Side-chain changes in a nanobody against a DUF559 domain-containing protein

The target, a DUF559 domain-containing protein from Parviterribacteraceae bacterium J379: MPAGAGIARLRQYTRRYAHLPMGRTKSDAEALGLAVLDGVGIRIPSVNIKVAGEEADYVWHDARWIVEIDSRRWHHPAEDARKTAVWEHAGWTVRRVLSDDVYDRPHRLLAAIPPHLHQ

The starting nanobody: QVQLQESGGGLVQAGESLRLSCAASGGTSGIVLMGWFRQAPGKEREFVASITKSGITRYAMDFVKGRFTISRDNSKNTLYLQMNSLKPEDTAVYYCAALVLLEGGGLPVLELYWGQGTQVTVSS

The site was mostly helical. It took in target residues from Ser27 to Val40, including a hydrophobic face of Leu32, Ala35 and Val36 flanked by Asp28 and Asp38, along with a loop at Leu20, Pro21 and Met22 and a patch around Pro106 and His107. The nanobody's CDR1 lay against the hydrophobic face, CDR2 reached both aspartates, and CDR3 stretched from the loop to His107.

Numbering is sequential along each chain, with no antibody scheme applied. All structures and binding effects were evaluated in silico, and none was measured.

The first mutant, Ser50→Gly in CDR2, was predicted to make binding weaker. Neither residue had a steady hold on the target, but the nanobody shifted. Its Lys53 gained a hydrogen bond to the backbone of target Gly39, while its Arg58 lost the salt bridge to Asp28 and its packing on Asp28 and Ala31. Glycine may have loosened the support for CDR2. The starting sequence remained the working design.

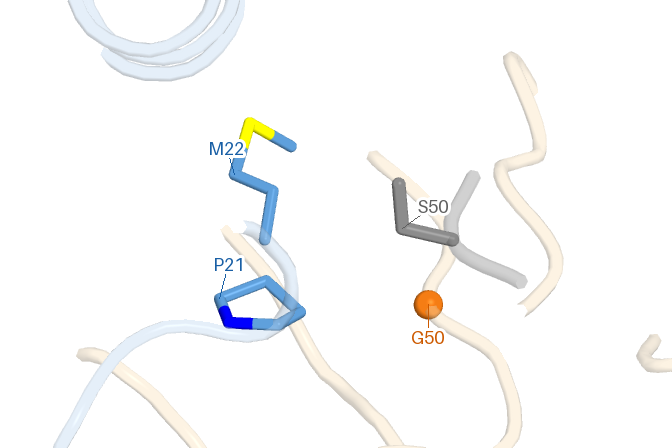
Ser50→Gly near target Pro21 and Met22, with the old side chain gray, the new one orange and target residues blue, as in all the close-ups. Here and below, any dashes link polar atoms that lie close in one sampled model; some don't hold up in repeat predictions, and the text doesn't count them.

With Leu33→Met/Leu101→Met introduced, the nanobody became a weaker binder in the model. The pose moved, and CDR1 position 33 traded target Ala35 for Pro21 and Met22. In CDR3, Met101 kept the leucine's contact with Pro106 and added Val36 and Val40. The longer, more flexible side chains reached more of the target to no benefit, though neither could be blamed individually.

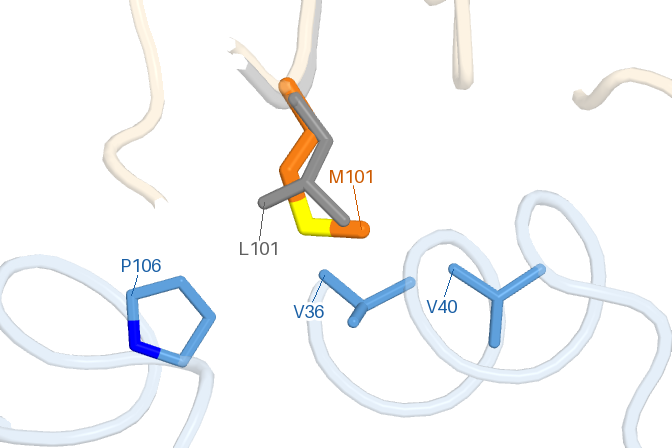
Leu101→Met with target Val36, Val40 and Pro106.

Once Thr52→Ile was in the sequence, predicted affinity was higher. In CDR2, threonine had packed on target Ala35, and isoleucine covered both Ala35 and Asp38. It keeps threonine's branched shape but replaces the hydroxyl with an ethyl group, which probably suited the alanine's methyl and the nonpolar stem of the aspartate. This became the working design.

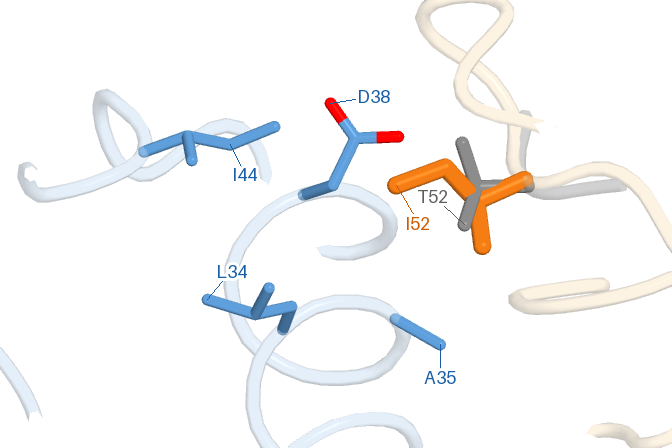
Thr52→Ile with target Leu34, Ala35, Asp38 and Ile44.

By the prediction, Leu110→Lys in the nanobody's CDR3 would make binding much weaker. The leucine had rested on target Leu32 and Val36, and with lysine the complex could no longer be placed with confidence. The likely reason is the cost of burying a charge against a hydrophobic surface. Leucine stayed.

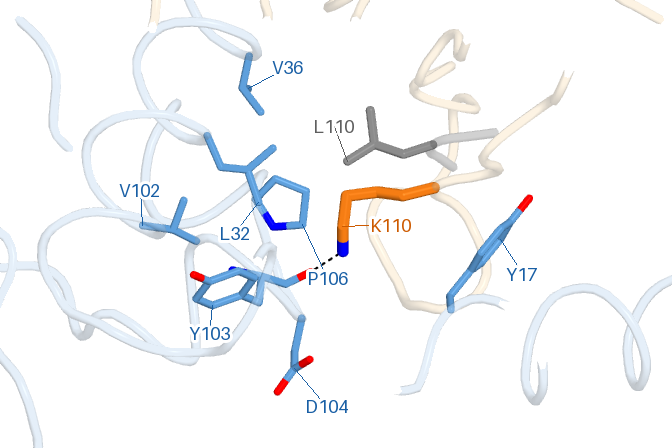
Leu110→Lys amid target Tyr17, Leu32, Val36, Tyr103 and Pro106.

Introducing Leu33→Ile/Ile56→Leu gave a weaker predicted binder. Position 33 held on to target Ala35 but exchanged Met22 for Pro21, and CDR2 position 56 lost its faint touch on Ile44. Both changes only moved a branch point, so shape presumably mattered at one position or both. Neither was kept.

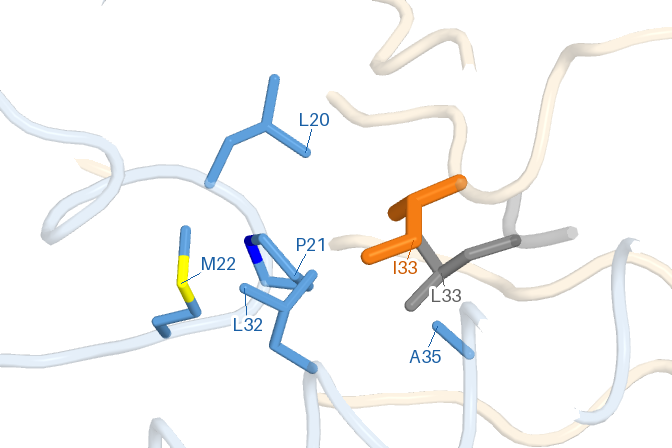
Leu33→Ile with target Leu20, Pro21, Met22, Leu32 and Ala35.

With Leu107→Ala/Leu110→Val in CDR3, computed affinity was far lower. Leu107 had lain against target His107, and Leu110 against Leu32 and Val36, but neither replacement made a lasting contact. The shorter side chains were still nonpolar and apparently lacked the reach. How the loss divided between them was unknown, and both leucines stayed.

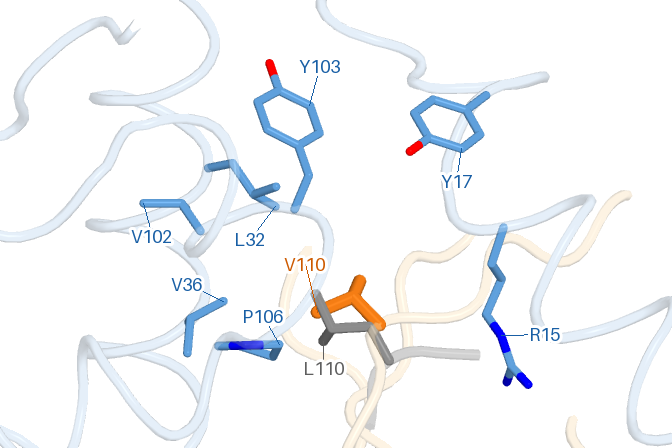
Leu110→Val with target Leu32, Val36, Val102, Tyr103 and Pro106 among the surrounding residues.

Val32→Ile/Glu111→Tyr was predicted to make binding stronger. In CDR1, Ile32 retained valine's contacts with target Val36 and Gly39 and also reached Ala35. In CDR3, the glutamate had no consistent partner, whereas tyrosine packed on target Gly6 and Arg9. The nanobody's Leu110 swapped Val36 for Tyr103, and its Leu101 eased away from Pro106.

An extra carbon against the helix and an aromatic ring against a new surface were both plausible gains, but they were not tested apart. Both went into the working design.

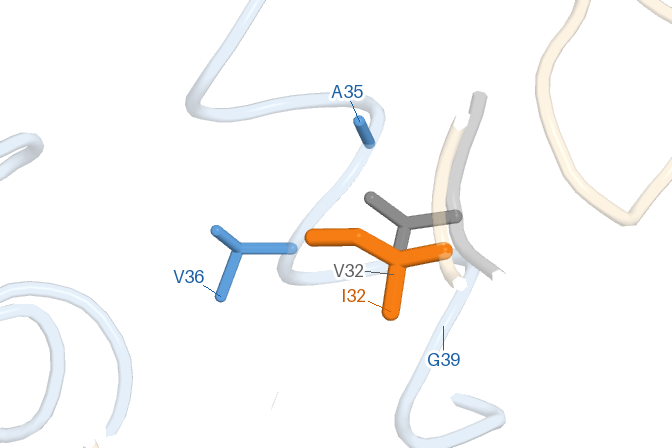
Val32→Ile with target Ala35, Val36 and Gly39.

After Leu107→Phe, the modelled nanobody was neither a tighter nor a weaker binder to any clear degree. The pose shifted, and the ring packed on target His107 as the leucine had. An aromatic partner seemed to offer the histidine nothing extra, so the working design was unchanged.

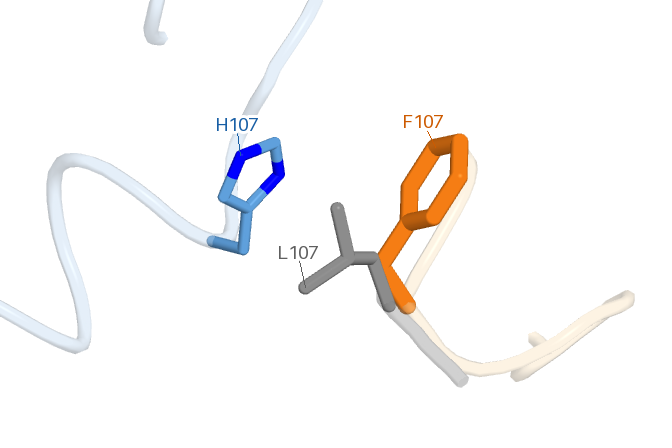
Leu107→Phe beside target His107.

Once Leu101→Trp was in the sequence, expected affinity was lower. The leucine had only grazed target Val36, Val40 and Pro106, while tryptophan packed on all of them and on the target's Leu110. However, the nanobody moved, and its own Leu110 lost target Tyr103. The bulky ring may have bought local contact at the expense of the overall fit, as the earlier methionine might also have done. It was dropped.

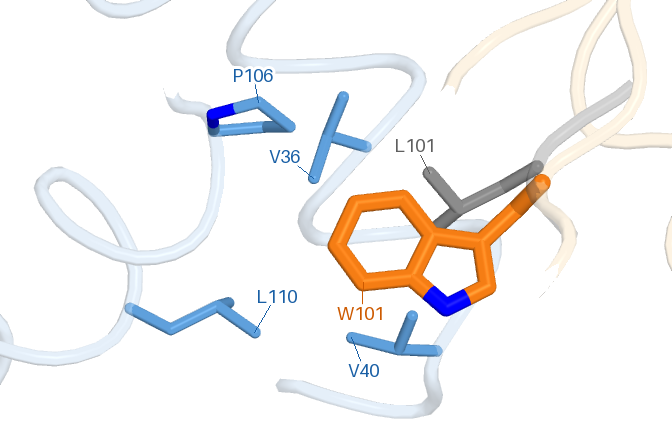
Leu101→Trp with target Val36, Val40, Pro106 and Leu110.

On the prediction, Val109→Ile would make binding little different. As the pose shifted, this CDR3 residue left target Gly6 and Ile7 for Arg11, suggesting that it had no strongly preferred seat near the target's N-terminus. Valine was retained.

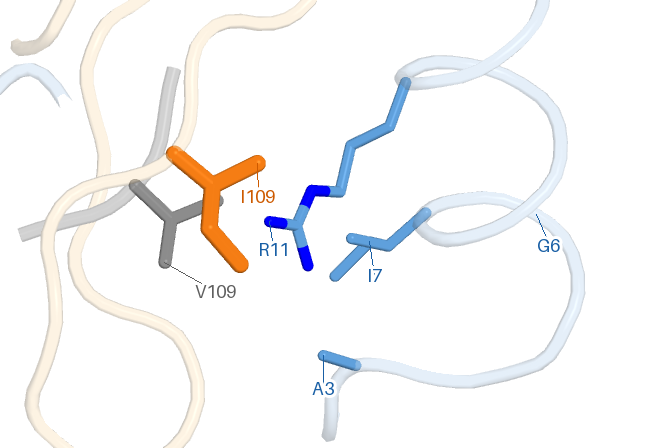
Val109→Ile with target Ala3, Gly6, Ile7 and Arg11.

With Leu107→Tyr introduced, the predicted binder was about as tight as before. Tyrosine also packed on target His107, and the nanobody's Leu101 regained Pro106 in a shifted pose. Like phenylalanine, it seemed to supply no more than leucine already did, and it was not carried forward.

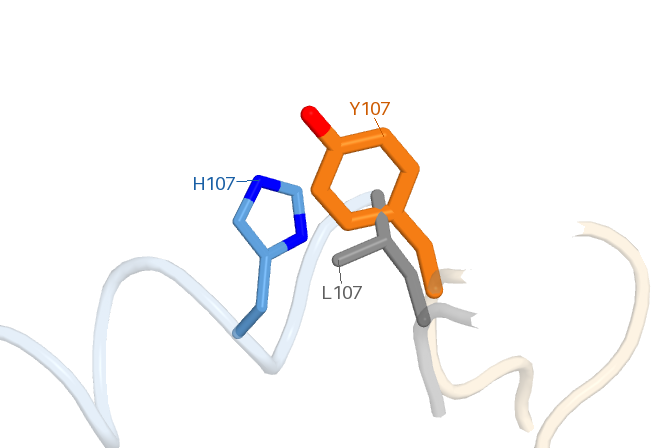
Leu107→Tyr beside target His107.

With Leu99→Val in CDR3, computed affinity was higher. Both residues merely brushed target Leu32, so their own contacts did not explain the gain. The pose shifted, though, and the nanobody's Leu110 recovered target Val36. A smaller residue at the base of the loop may have let it settle more closely against the helix. Valine joined the working design.

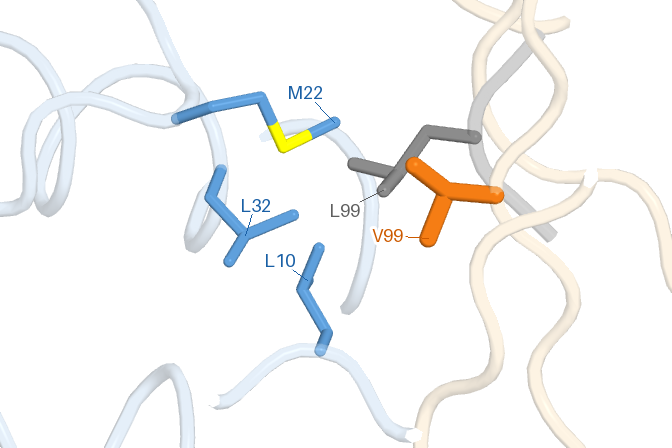
Leu99→Val with target Leu10, Met22 and Leu32.

Ile52→Asn was predicted to make binding far weaker. Isoleucine had packed on target Ala35 and Asp38, and the asparagine mutant yielded no reliable binding position. Together with the threonine comparison, this suggested that the spot favored a branched, nonpolar side chain over a polar one, despite the nearby aspartate. Isoleucine stayed.

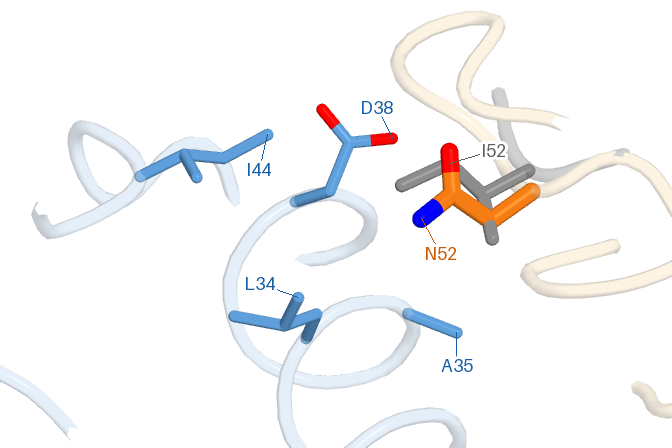
Ile52→Asn laid onto the earlier design's pose, with target Leu34, Ala35, Asp38 and Ile44.

Once Ile32→Tyr/Pro108→Gln was introduced, the nanobody became a much weaker binder in the calculation. Ile32 had fitted against target Ala35, Val36 and Gly39, and CDR3's Pro108 against Pro106 and His107, but the mutant's placement was too uncertain to assign contacts. Tyrosine may have been too large so close to the helix, or losing proline may have unsettled the loop. Either could have been responsible, and neither was kept.

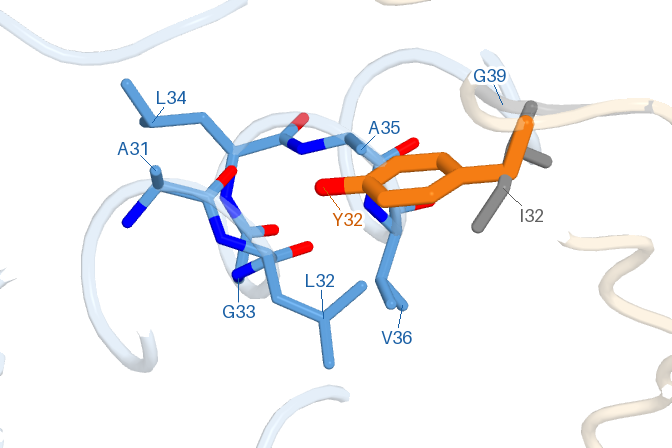
Ile32→Tyr laid onto the earlier design's pose, with target residues including Ala35, Val36 and Gly39.

With Val100→Ala in the sequence, predicted affinity was essentially unchanged. Neither side chain at this CDR3 position steadily touched the target, and the accompanying shift in pose made no clear difference. The working design kept valine.

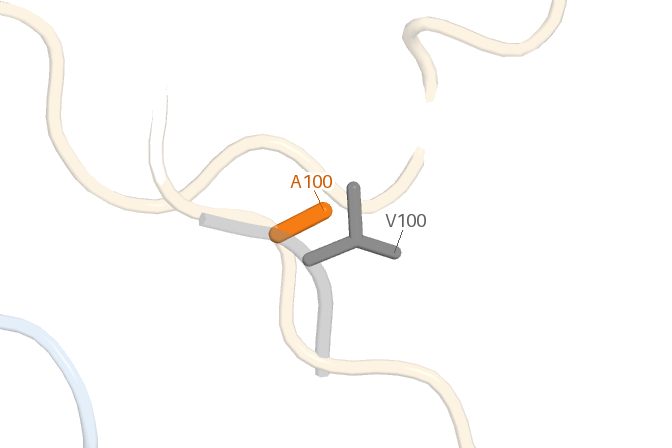
Val100→Ala, with no target residue close enough to be drawn.

The best design overall carried Val32→Ile/Thr52→Ile/Leu99→Val/Glu111→Tyr. It was predicted to bind far better than the starting nanobody, and its interface was modelled with confidence.

The final sequence: QVQLQESGGGLVQAGESLRLSCAASGGTSGIILMGWFRQAPGKEREFVASIIKSGITRYAMDFVKGRFTISRDNSKNTLYLQMNSLKPEDTAVYYCAAVVLLEGGGLPVLYLYWGQGTQVTVSS

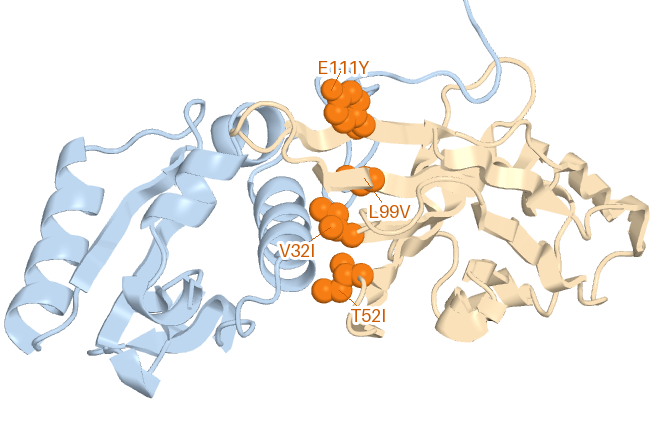
The whole final complex, with the target pale blue, the nanobody pale orange and the side chains that differ from the start as orange spheres.

For this target, the predictions favored medium-sized hydrophobic side chains along the helix face. The nanobody's Ile32, Leu33 and Ile52 gathered around target Ala35, and its Leu110 covered Leu32, Val36 and Tyr103. The evidence was clearest for isoleucine at 52 and for leucine over lysine at 110. At the edges, the nanobody's Pro108 lay on Pro106 and His107, framework Phe37 rested on Met22, and leucine, phenylalanine or tyrosine served about equally at position 107. The smaller valine was preferred at 99, while Tyr111 was part of a favorable pair but was not among the final design's main contacts.

The polar anchors came from CDR2. The backbones of Lys53 and Ser54 hydrogen-bonded to target Asp38, with Ser54 adding a further bond, and Arg58 formed a salt bridge with Asp28 and a hydrogen bond to Ser27. These residues were never changed, so their importance was inferred from the modelled contacts.

The predictions argued against a charge at nanobody position 110, a polar amide at 52, a bulky ring at 101, glycine at 50, and shortening 107 and 110 together. They favored side chains that fitted the helix closely and left those anchors in place, and touching more of the target was not enough by itself.